# Side-chain edits in a minibinder against an Enterococcus hirae protein

The target is the toxin Cry1Ac domain D-VI-related protein from Enterococcus hirae.

Target sequence: MTVNAAQQVTVSDSTVRNAVEAVNNLFTDNTYTTLSPNTTTETIKEARTLILKAVGKCDIVHLSNLCKKAESLLLESTNSVDSAVLNAVEAVNNLFTDNT

Starting binder sequence: SATMDAILAEFENDLKANPGEVRTPIQKVSGKMIDEILGMSSATVKQASVKEFAQRAVKIAGDNPKVSADNKAYVKATAKAYAELVEEYIEKNS

This is the structural model for those sequences.
Amino acid sequence: MTVNAAQQVTVSDSTVRNAVEAVNNLFTDNTYTTLSPNTTTETIKEARTLILKAVGKCDIVHLSNLCKKAESLLLESTNSVDSAVLNAVEAVNNLFTDNT
Amino acid sequence: SATMDAILAEFENDLKANPGEVRTPIQKVSGKMIDEILGMSSATVKQASVKEFAQRAVKIAGDNPKVSADNKAYVKATAKAYAELVEEYIEKNS
């Protein structure tokens, strides 16, 4: 958002808007190809917590996929990943891949 | 659990009534199920429950021949995203 001349848009009390804002802030722009310099494993984890609070209120697939992309990009740049996320992703993949 | 069975029966009935509309049903039952899972007594029970819910939700859509392949894939993607978020949360808070 390049709205510094108008004011930063005040995020409403919406749980969904908080989740969307947190995810968007992980990246430099809306192509979601480059991490913001401030992005860490902790900011990604916070975004996921906000998405969790929005479960049942919005379509979480896109937001979750962006968080996974952010984790992947962070791993490429720092060669590290949050073990809780890795374990969760692996556990879920095992649920659905044992039929192939 | 009887509660998970009731939530999944609601999902199955919604898909039988309108197999072309999967987004609202899976979103709704995921929201109901998250409230139930996070109230359970132990991390082990929570982990088993989220995995069971995700597998059964995918199977319900997958077994319904009137649900399109794209809609089956959407249900699977949503169930996986849901389970990943919940598993991470449980691990962080256990």

Every structure here is predicted, and every change in binding is a computational model's judgment of those structures rather than a measurement.

1. With T78->I in the binder's fourth helix, predicted binding is weaker than for the parent, the starting design. T78 only grazes target V61. The mutant cannot be placed reliably on the target, so its contacts are unknown, though the larger isoleucine may not fit. We keep T78.

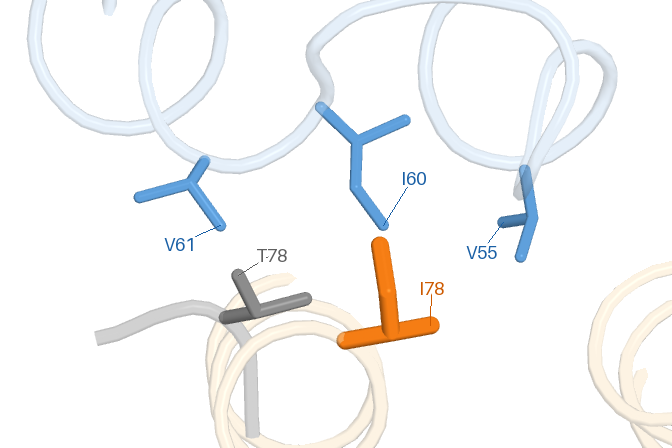
T78->I beside target V55, I60 and V61, with the old side chain gray, the new one orange and target residues blue. Throughout, dashed lines are the polar contacts of just the one model drawn; a bond that most other predictions lack is treated as absent in the text.

2. A77->Y with E84->D leaves a much weaker predicted binder. In the parent's helix 4, A77 rests against target V61, while E84 forms a salt bridge with target K68 and lies against V89 and V92. The mutant has no dependable pose. Tyrosine could crowd the first site and aspartate could fall short at the second, but this pair alone cannot apportion the loss. Both edits are dropped.

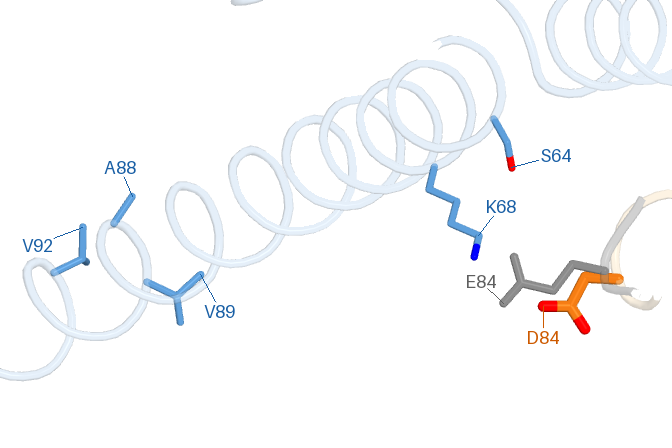
E84->D with target S64, K68, A88, V89 and V92.

3. Relative to the parent, A77->Y alone weakens the modelled association. Again the pose is uncertain, but a ring is plausibly too big where a methyl group met target V61. The loss is smaller than in mutant 2, suggesting that shortening binder E84 adds a cost there. The parent stands.

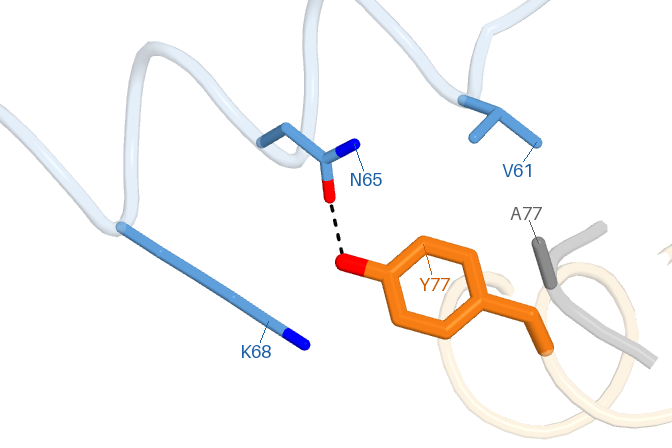
A77->Y with target V61, N65 and K68.

4. With Y89->L in place, computed binding is weaker than for the parent. Y89, late in helix 4, leans on target L52. Leucine is also hydrophobic but may lack the ring's reach and broad face; without a trustworthy pose, that remains a guess. Y89 stays.

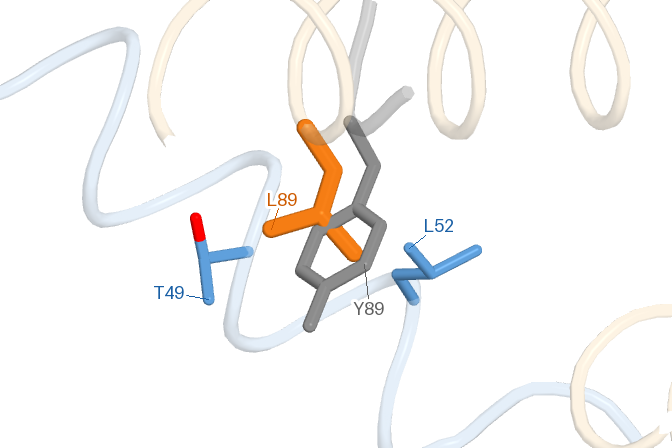
Y89->L with target T49 and L52.

5. Q27->F with A77->L makes a weaker binder in the prediction. Q27, in helix 2, lies against target loop residues G56 and C58 and hydrogen-bonds to the G56 backbone. F27 covers the same residues plus D59, bonding to G56 through its own backbone, and L77 still meets target V61. However, the binder shifts. Its K51, K80 and K92 lose contact with target L95, F96 and K45, respectively, and its E88 approaches the like-charged target E71. That displacement may explain the loss, though either edit could cause it. Neither is kept.

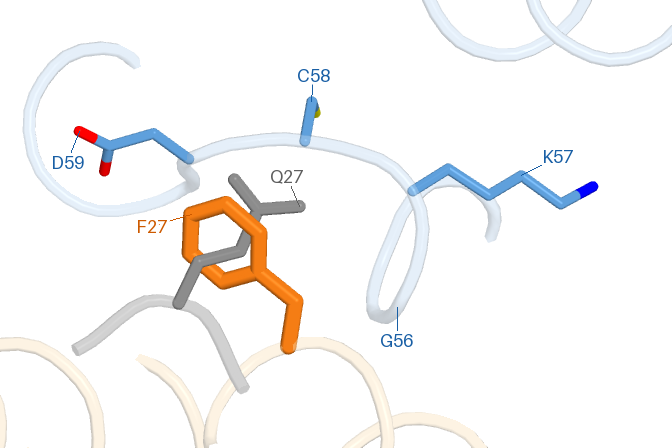
Q27->F with target G56, K57, C58 and D59.

6. Compared with the parent, K51->R strengthens the predicted association. From helix 3, both side chains lie against target L95, and no new interaction appears, so the contacts do not explain the gain. Arginine's flat guanidinium may simply cover the leucine better. This mutant becomes the parent.

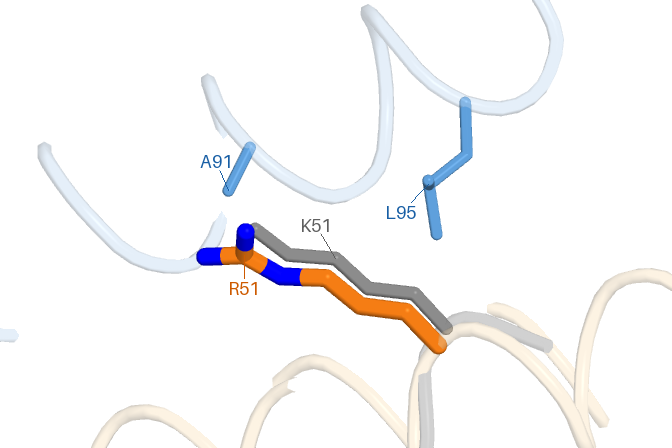
K51->R with target A91 and L95.

7. With K76->Y and E87->P in place, binding is predicted to be far weaker. In the parent, K76 touches target F96 and E87 touches target A88; the mutant gives no credible placement. I suspect the proline, which removes a backbone hydrogen-bond donor within helix 4, but the tyrosine is not tested separately. Both are discarded.

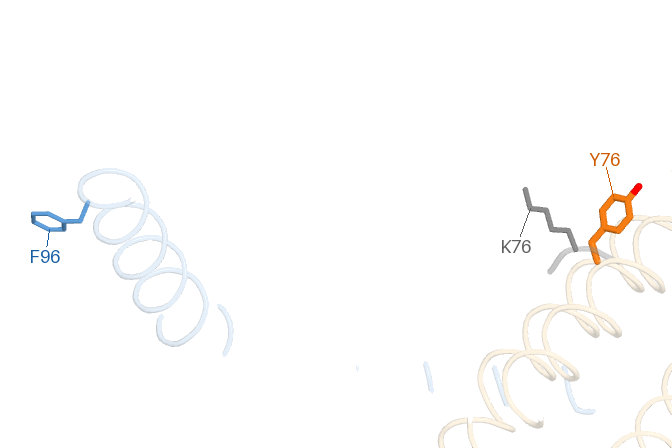
K76->Y with target F96.

8. I34->R with V86->A yields a stronger predicted binder. I34, in helix 2, contacts only target L52. R34 lies along target L52 and K53 and hydrogen-bonds to the backbone of L52, K53 and V55. Here a target helix gives way to a loop, where exposed carbonyls should suit a positively charged donor. Binder Q27 also gains a main-chain hydrogen bond with target G56, and binder Y82 and L85 settle against target L52. Position 86 only brushes that leucine, before and after. Arginine looks the likelier contributor, but the edits are not separated, and both pass into the new parent.

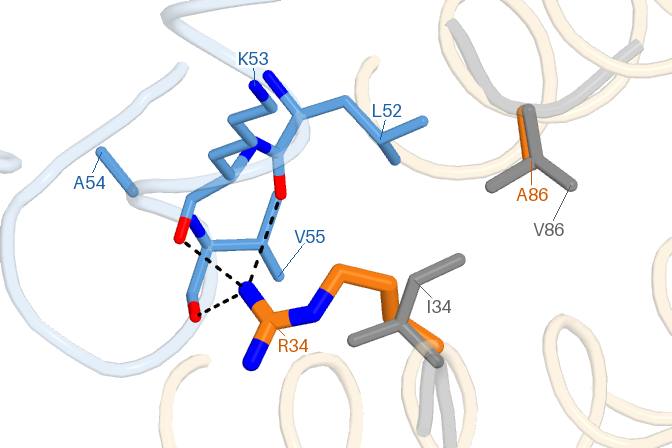
I34->R and V86->A with target L52, K53, A54 and V55.

9. Relative to the parent, R34->K leaves the computed association about the same. Lysine contacts target L52 and V55 and retains the hydrogen bond to the K53 backbone. Arginine's other hydrogen bonds disappear, as does the main-chain bond between binder Q27 and target G56. The full network therefore seems dispensable when a long, positive side chain still reaches this helix end. The parent keeps R34.

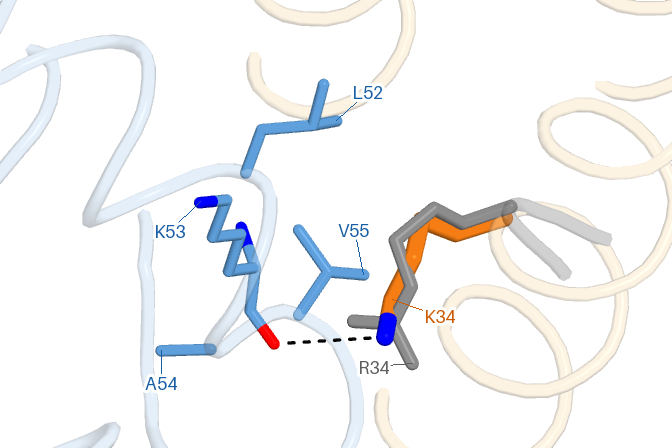
R34->K with target L52, K53, A54 and V55.

10. With A86->K in place, modelled binding is weaker than for the parent. Lysine reaches from helix 4 onto target L52, which alanine hardly meets. Meanwhile binder R34 stops packing against target K53, and binder Q27 loses its main-chain bond to target G56. Mutant 9 tolerates similar losses, so the cost may instead lie in putting bulk and charge beside the leucine, near the binder's positive R34. A86 is retained.

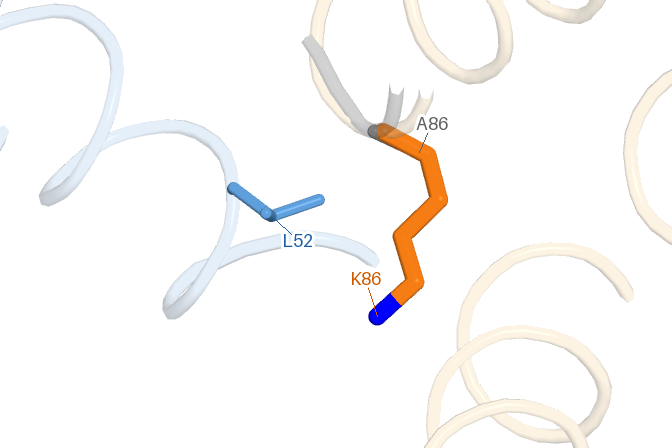
A86->K with target L52.

11. K92->D gives a binder that is expected to be stronger. K92, near the end of helix 4, forms a salt bridge with target D82 and touches A84, but also lies against the positive target K45. Aspartate reverses the arrangement, pairing with K45 while sitting near the negative D82. Binder E88 also gains contact with target K45. Each version has an attraction and a repulsion, so satisfying K45 appears to matter more. D92 is carried forward.

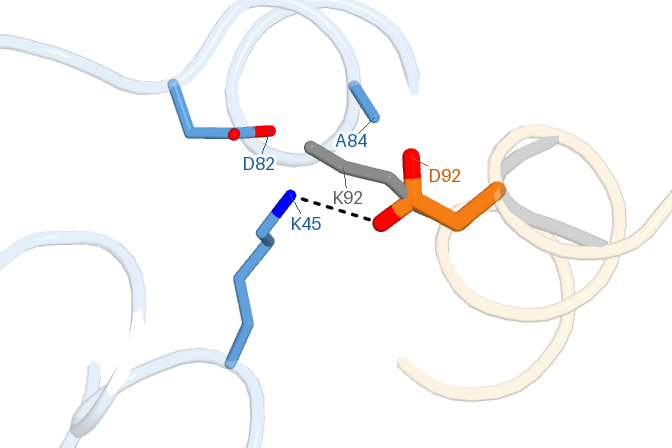
K92->D with target K45, D82 and A84.

12. Against the parent, Y82->F with E87->L strengthens the computed association. Both helix 4 positions keep their partners: target L52 and V55 for the ring, and target A88 for position 87. Binder A83 loses its contact with target V92. With no new contacts to explain the gain, my reading is that removing a hydroxyl and a carboxylate makes these nonpolar patches cheaper to bury. Their separate contributions are unknown, and both edits join the parent.

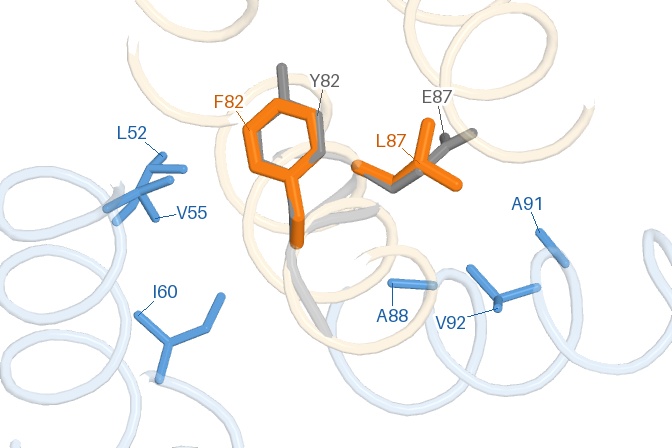
Y82->F and E87->L with target L52, V55, I60, A88, A91 and V92.

13. With E84->M and Y89->A in place, predicted binding is weaker. Methionine lies against target K68, V89 and V92, but gives up glutamate's salt bridge to K68 and a backbone hydrogen bond to target R48. Y89 covers target T49 and L52, whereas alanine scarcely reaches L52. Smaller rearrangements occur around binder E88 and E91. Either edit could be costly, in line with mutants 2 and 4, and neither is kept.

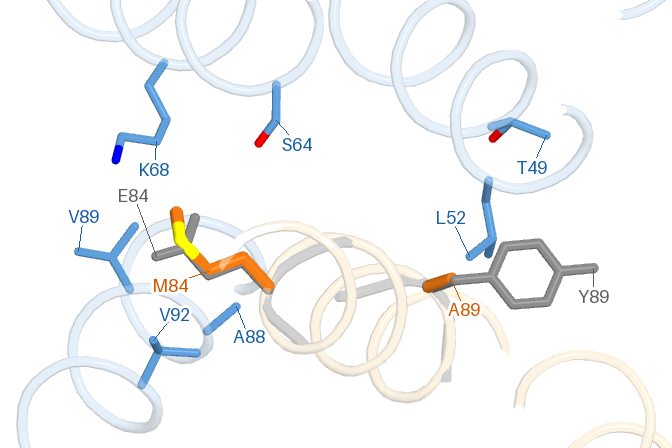
E84->M and Y89->A with target T49, L52, S64, K68, A88, V89 and V92.

14. E88->W leaves a roughly equal binder in the model. E88, in helix 4, contacts target K45, A84 and V85 and forms a salt bridge with R48. Tryptophan keeps those neighbours, trades the salt bridge for packing against R48, and hydrogen-bonds to target D82. Elsewhere, binder A81 and E91 gain contacts, but binder R34 and T78 lose some, and the hydrogen bond from binder Y74 to target D59 goes. The gains and losses seem to cancel, and E88 stays.

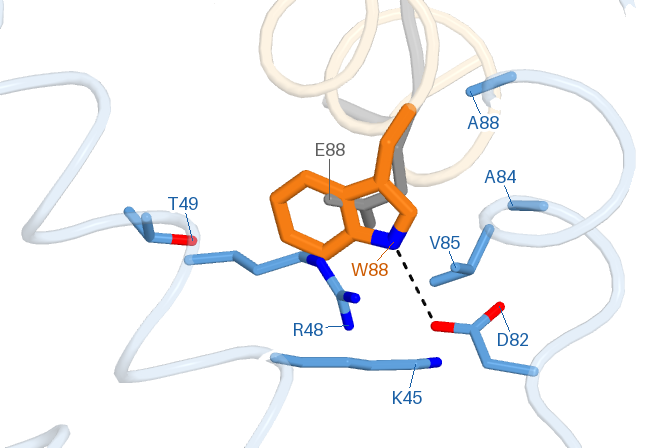
E88->W with target K45, R48, T49, D82, A84, V85 and A88.

15. Relative to the parent, E36->Y with T44->V makes essentially no difference to the predicted association. These positions, in helices 2 and 3, have no persistent contact with the target before or after editing, which probably explains the indifference. The parent is unchanged.

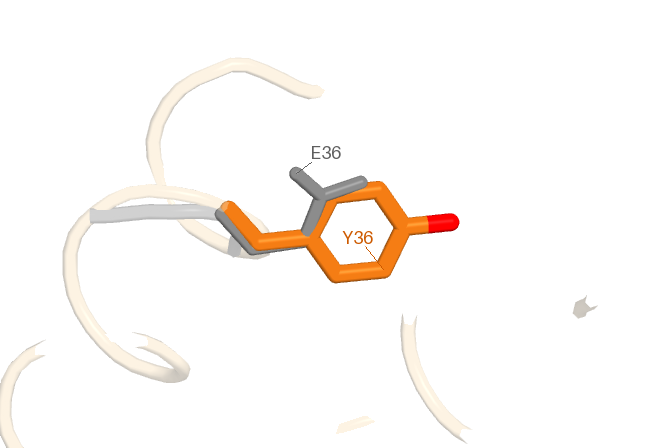
E36->Y, with no target residue near enough to be drawn.

16. With R34->V and L87->Y in place, computed binding is weaker than for the parent. Valine touches target L52 and V55, but its side chain cannot hydrogen-bond to the backbone, and the main-chain bond from binder Q27 to target G56 is also lost. Y87 spreads beyond target A88 onto A91 and V92. Losing the donor that both arginine and lysine provide at position 34 is a plausible cause, although the tyrosine may contribute. Both edits are dropped.

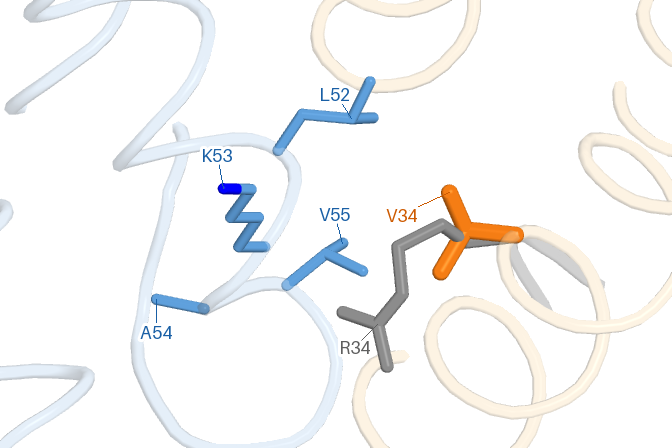
R34->V with target L52, K53, A54 and V55.

The best design in the series is mutant 12, carrying I34->R, K51->R, Y82->F, V86->A, E87->L and K92->D. It is predicted to bind far better than the start, and its interface is modelled with confidence.

Final binder sequence: SATMDAILAEFENDLKANPGEVRTPIQKVSGKMRDEILGMSSATVKQASVREFAQRAVKIAGDNPKVSADNKAYVKATAKAFAELALEYIEDNS

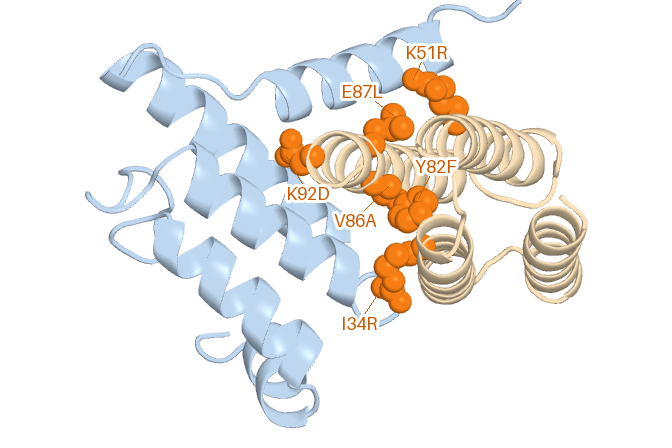
The whole final complex, with the target pale blue, the binder pale orange and side chains that differ from the start as orange spheres.

The predictions favor a binder whose fourth helix carries most of the interface and meets the target's nonpolar patches with hydrophobic side chains. Binder F82, L85 and Y89 gather around target L52, with an aromatic ring preferred at 89 and a small residue at 86. Binder L87 covers target A88, while the compact A77 and T78 fit against target V61 and I60.

Around that core, the predictions favor well-placed charges on the binder: glutamate at 84 for target K68, aspartate at 92 for target K45, and arginine or lysine at 34 for the target backbone around K53. Arginine is preferred to lysine at 51, against target L95, and position 88 accepts either glutamate or tryptophan. They disfavor extra bulk at 77 or 78, lysine at 86 and loss of the ring at 89. On the less certain evidence of paired edits, they also argue against replacing E84, putting valine at 34 or introducing proline into helix 4.